Shaping a minibinder against a bacterial ArsR/SmtB regulator

A lone histidine sits among leucines and phenylalanines on a helical, largely nonpolar surface of our target, a bacterial transcription factor of the ArsR/SmtB metalloregulator family. A 78-residue minibinder meets that surface with two helices. Nothing here is measured in a lab: the structures are predicted, and each effect is judged from the computed interface.

Target sequence: MYIYADIIWIFIIMDKETKILKVLSESNRLRLAILLAREGEVCVCQLAAAVDEPEYKVSRHLGIMRAAGLVTARREGTWMYYTLAEPSCPLQSHLIVFLKTGFNSHPTVKADRKLLKQVKCRT

Starting binder: GEESEENLSPEEKLRRRAKRMLEEFLEYANTFIEIVAAYMMDLAENGGSEKEVKGASEVMDLLLKIRKIIQAALAKLQ

Predicted structure:
């Protein structure tokens, strides 16, 4: 009897769910995901200002999120813009709705959104 | 720590690796369950909309199903 077949199968069938939950369990990445869910396409400099972190650190977080299929990036001139990716599984679909609606009154999210609107990406 | 992995059979090495992977996955699932549960408690206290309650419940239902699958797999490794 192949006793590890169930576990290998779980890893294969839940690969996306595992990556999504791992990536969003970190507070800065969760804050970035909420901002993108609510604001749509946002420049990396605005995201960094919003969460009050250095741009290189936010770029690293966005790279981790992109590798997990949570965001996509678009270059326009010297600027990188990020959006939430199209969902690839039911968990991701429900999480996008939850992220957009579930934190409306959260003080951290309100502060992040306020700071995001105060910053413009410069030429 | 006390024993070298070199002294373990191939089957025991695989079991330990599978167990570690499942425990890590369980930790991520539990973390997100706690996040959604805190939000659901806030909705109950402050009167959330029907859409908000439904959305949180759907995410929670999926997370609980994922946790059950992980826990069943860990039980098989006992």

Each mutant makes one edit to the working design, meaning the best binder so far, which at first is the starting sequence.

Q: The binder's L77, at the end of helix 2, rests against the target's I7. What follows from L to N at position 77?

A: The edit is predicted to be tolerated, and the working design stays as it is. Asparagine touches the target's I3 instead, while binder E11 loses a backbone hydrogen bond to target Y4. This end of the helix apparently does not require a nonpolar side chain.

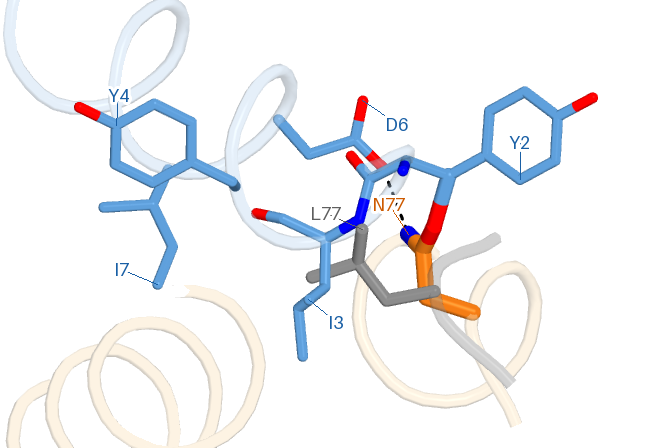
L to N at position 77 near target I3, Y4, D6 and I7, with the old side chain gray, the new one orange and target residues blue. In every panel, a dashed line is a polar contact in that particular model; some don't hold up in repeat predictions, and the text doesn't count them.

Q: Midway along helix 2, binder L63 touches target L21. How does L to P at position 63 fare?

A: It is expected to hurt, and leucine stays. The mutant cannot be placed reliably on the target. Proline lacks the backbone hydrogen that a helix uses for bonding, so it may distort helix 2.

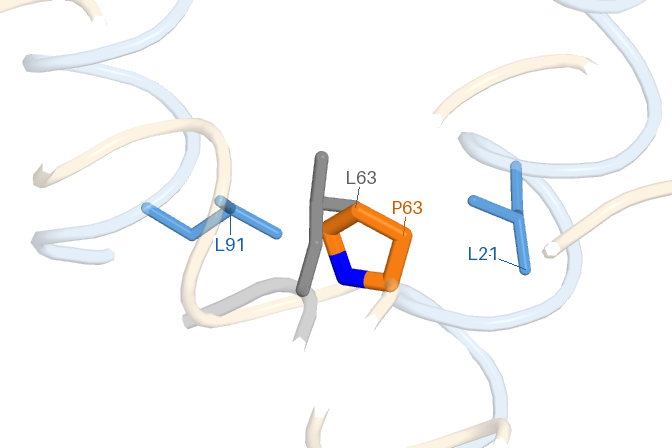
L to P at position 63, with target L21 and L91.

Q: On helix 1, binder Y39 lies against target F98 and G102. What does Y to F at position 39 do?

A: The modelled interaction is about the same, so tyrosine remains. Phenylalanine keeps both partners, suggesting that the ring makes the contact and the hydroxyl adds little.

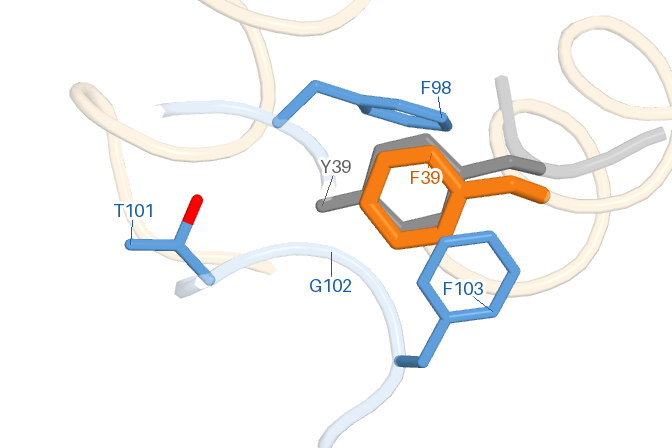
Y to F at position 39, with target F98, T101, G102 and F103.

Q: Binder R15, early in helix 1, leans on target Y4. What about R to M at position 15?

A: The predicted effect is neutral, and the edit is not kept. Methionine still meets target Y4 and also reaches the neighboring I3. A long side chain seems to serve here with or without a charge.

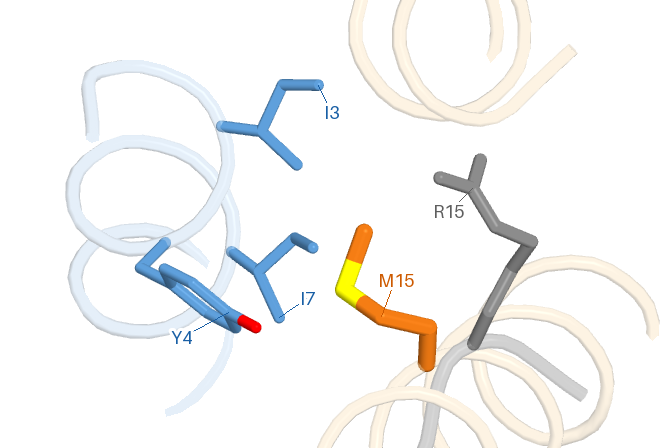
R to M at position 15, with target I3, Y4 and I7.

Q: Binder V59, on helix 2, faces the target's histidine, H94, along with L95 and F98. What comes of V to F at position 59?

A: The modelled interaction gets much stronger, and this mutant becomes the working design. Phenylalanine keeps valine's partners and adds target L91, probably filling a nonpolar hollow that valine leaves partly empty.

The surroundings adjust too. Binder I35 now meets target F98 and F103, and binder Y28 reaches target S25. Meanwhile target H94 loses its hydrogen bond from binder E58 and its contact with binder L62, and binder L63 eases away from target L21.

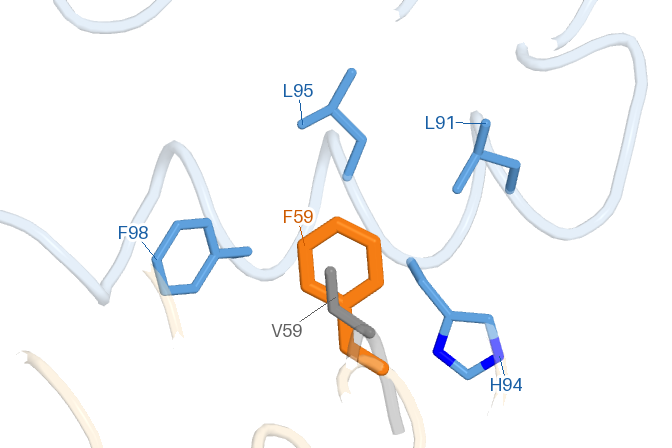
V to F at position 59, with target L91, H94, L95 and F98.

Q: Binder F59 now sits among target L91, H94, L95 and F98. What happens with F to M at position 59?

A: This is predicted to destabilize the complex greatly, so phenylalanine stays. Methionine loses target F98 while keeping the others. Nonpolar character alone seems insufficient: since valine reaches F98 and also fares far worse than phenylalanine, the likely advantage is a broad, rigid ring spanning the whole patch.

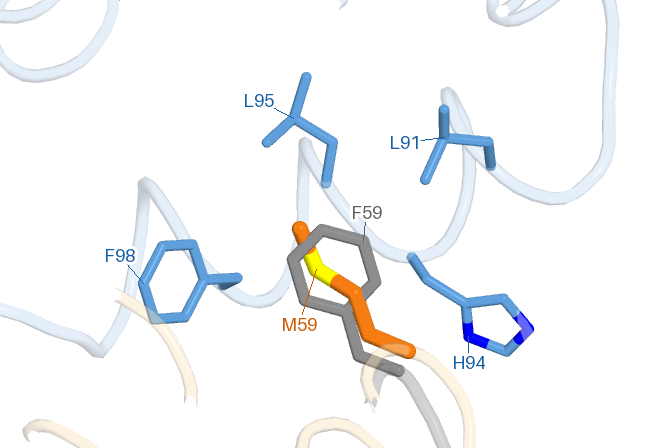
F to M at position 59, with target L91, H94, L95 and F98.

Q: One turn along helix 2, binder L62 contacts target P90 and L91. What is the effect of L to R at position 62?

A: It is predicted to be damaging and is dropped. Arginine forms a salt bridge with target E17 and touches L91 and H94, but leaves P90. Other contacts appear, including a hydrogen bond from binder E52 to target N104, while binder I35 and Y39 lose target F98 and T101, respectively. The new polar bonds may not repay the disturbed packing.

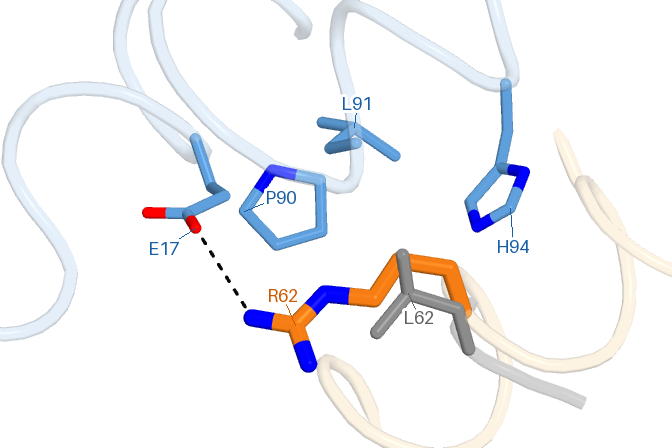
L to R at position 62, with target E17, P90, L91 and H94.

Q: Near the end of helix 2, binder K76 lies against target D6. How does K to P at position 76 turn out?

A: The prediction hardly changes, and lysine is retained. Proline makes no lasting contact with the target, so touching D6 appears dispensable. Unlike at position 63, proline here has almost no helix after it to disrupt.

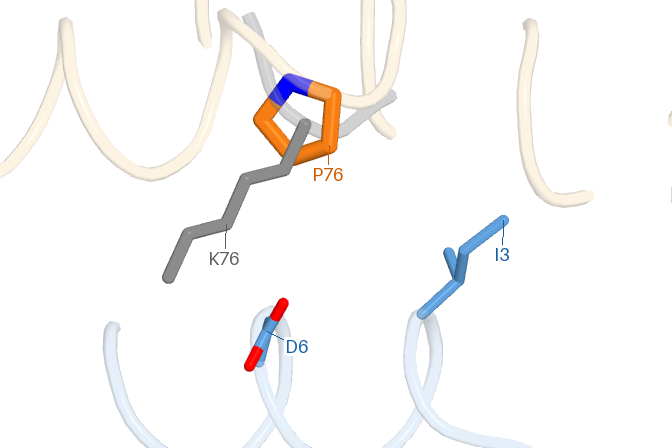
K to P at position 76, with target I3 and D6.

Q: Return to binder F59 and its target partners L91, H94, L95 and F98. What does F to N at position 59 bring?

A: The modelled interaction gets far weaker, and the edit is discarded. No dependable bound arrangement emerges. A small polar amide probably neither fills the hollow nor makes up for the water it must shed to enter.

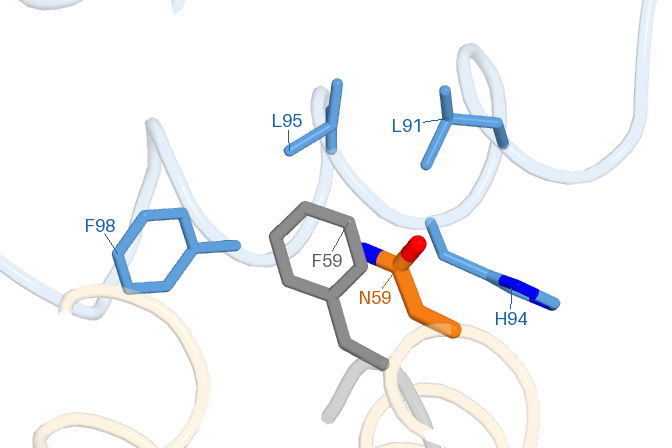
F to N at position 59, with target L91, H94, L95 and F98.

Q: Binder K76 still rests on target D6. What should we expect from K to R at position 76?

A: Arginine is predicted to be tolerated, without displacing lysine from the working design. It keeps the positive charge but only grazes target I7, another sign that the D6 contact matters little.

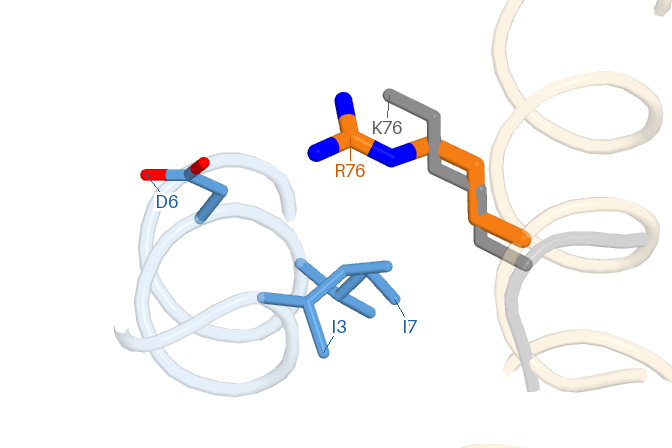
K to R at position 76, with target I3, D6 and I7.

Q: Take the same binder lysine beside target D6. What about K to L at position 76?

A: This one is expected to hurt and is left behind. Leucine still touches target D6, and binder I70 gains target M14. A greasy group beside an acid may be unfavorable, but the contacts do not settle the cause. Lost charge alone cannot explain it, because proline is also uncharged.

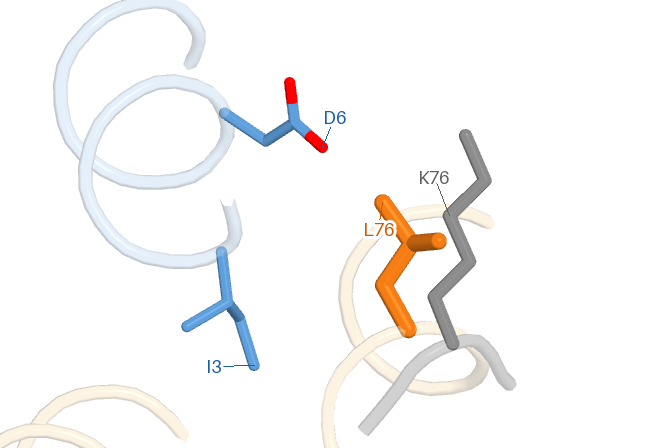
K to L at position 76, with target I3 and D6.

Q: Binder L14, on helix 1, sits against target Y4. What results from L to I at position 14?

A: The computed interaction holds steady, and leucine stays. Isoleucine meets the same tyrosine, and binder I70 again picks up target M14. The contact with the tyrosine seems indifferent to where the side chain branches.

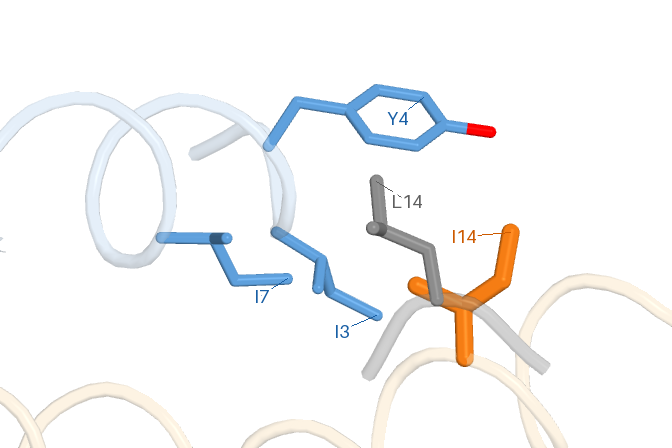
L to I at position 14, with target I3, Y4 and I7.

Q: Binder I66, on helix 2, touches target M14 and L91. Where does I to L at position 66 lead?

A: It is expected neither to help nor to hurt, and is not adopted. Leucine keeps target M14 and trades L91 for E17, while binder L62 and L63 regain target H94 and L21, respectively. The two similarly sized side chains seem to offer equivalent ways of packing.

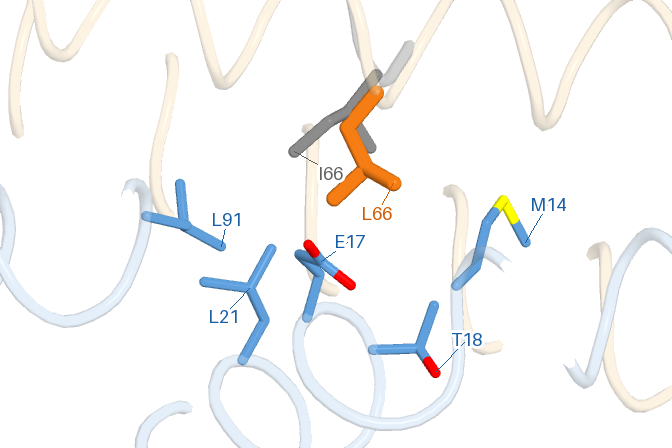
I to L at position 66, with target M14, E17, T18, L21 and L91.

Q: Binder A29, within helix 1, only brushes target L21. What follows from A to G at position 29?

A: The edit is predicted to destabilize the complex, so alanine remains. Glycine has the same faint contact, leaving the interface with no explanation to offer. Its flexible backbone may loosen the helix that presents the neighboring binder residues F25, Y28 and F32.

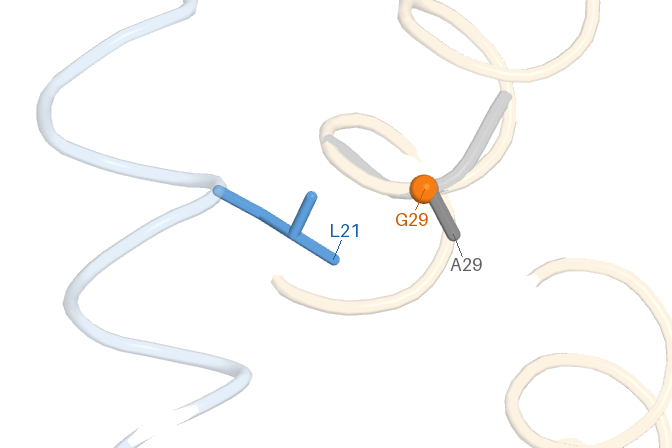
A to G at position 29, with target L21.

Q: At the start of helix 1, binder E11 is just within reach of target Y4. How does E to I at position 11 fare?

A: It is predicted to be tolerated, leaving the working design unchanged. Isoleucine settles more fully against the tyrosine, but extra contact at this edge apparently counts for little.

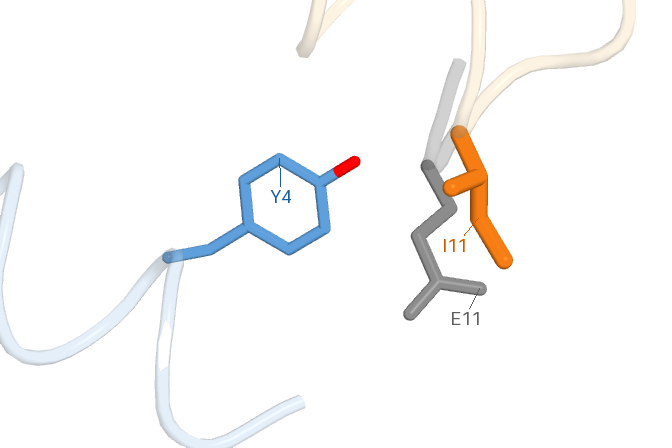
E to I at position 11, with target Y4.

Q: Binder V36, on helix 1, meets target F98. What does V to K at position 36 do?

A: It is predicted to be severely damaging, and valine is kept. The binder no longer has a trustworthy placement. Lysine probably forces a long, charged side chain into the nonpolar cluster that binder I35, Y39 and F59 help form around target F98.

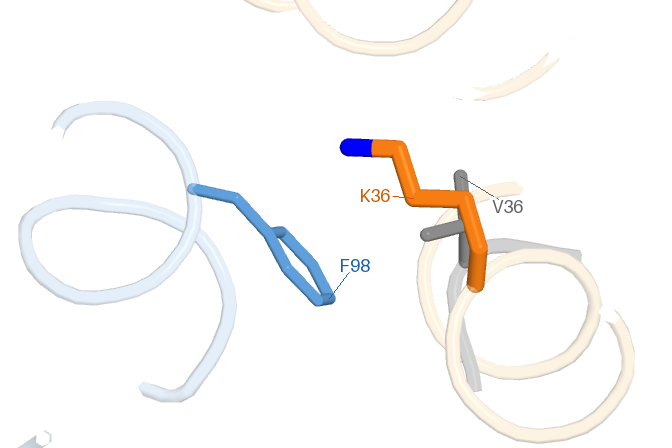
V to K at position 36, with target F98.

Q: In the working design, binder L63 makes only glancing contact with target L21 and L91. What happens with L to K at position 63?

A: The modelled interaction gets weaker, so leucine stays. Lysine finds no consistent partner and the binder shifts. Its E11 and L14 gain contacts near the start of the target chain, while its Y28 loses target S25 and its I35 loses target F98 and F103. Together with the proline result, this suggests that leucine helps seat the helices despite little direct contact.

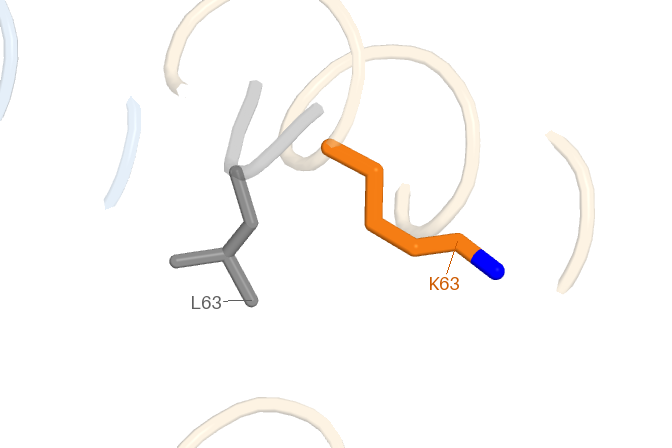
L to K at position 63, with the old binder laid onto the new pose and no target residue near enough to draw.

Q: Binder Y28, on helix 1, lies across target L21, K22 and S25. What comes of Y to D at position 28?

A: The edit is predicted to be advantageous and enters the working design. Aspartate keeps contact with target L21 and K22 and forms a hydrogen bond to S25. A short polar side chain probably suits this polar rim. The positive charge of target K22 may also favor an acid, though no salt bridge is modelled there.

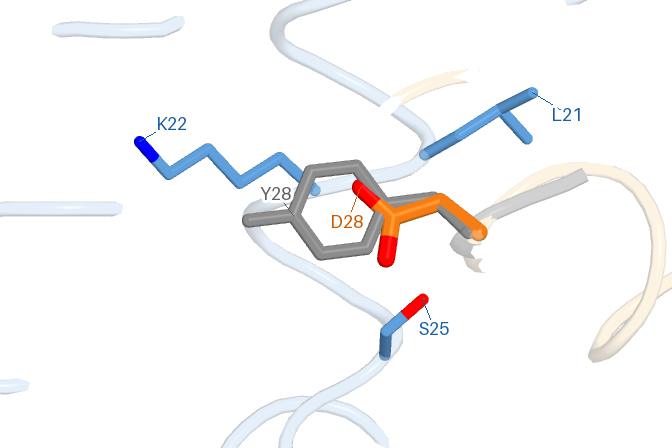
Y to D at position 28, with target L21, K22 and S25.

The best design overall carries V to F at position 59 and Y to D at position 28. Its interface is confidently predicted, and its modelled interaction is far stronger than that of the starting binder.

Final binder: GEESEENLSPEEKLRRRAKRMLEEFLEDANTFIEIVAAYMMDLAENGGSEKEVKGASEFMDLLLKIRKIIQAALAKLQ

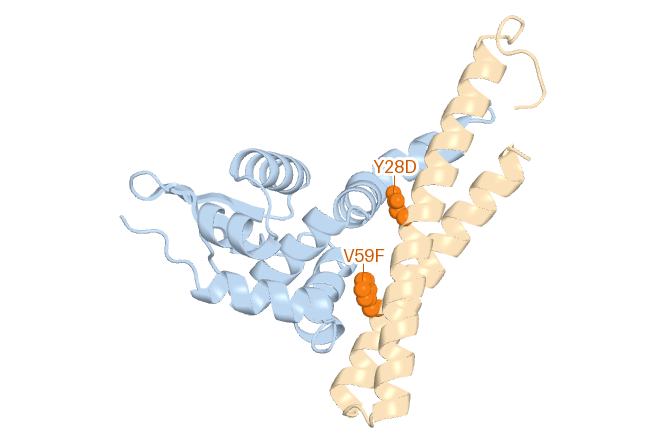
The whole final complex, with the target pale blue, the binder pale orange and the changed binder side chains D28 and F59 as orange spheres.

Above all, the predictions favor an aromatic ring at binder position 59, spanning target L91, H94, L95 and F98, with nonpolar support from binder I35, V36 and L62 and either tyrosine or phenylalanine at 39. At position 28 they favor aspartate, hydrogen bonded to target S25. Binder F25 and F32 cover the area around target M14 and L21, though no edit tests them. Toward the target's first helix the demands are looser, and binder positions 11, 14, 15, 66 and 77 each accept the substitute tried without gain.

The predictions argue against valine, methionine or asparagine at binder position 59, positive charges at 36, 62 and 63, and leucine at 76. They also favor keeping proline and glycine out of the middle of the helices, even at positions that scarcely reach the target.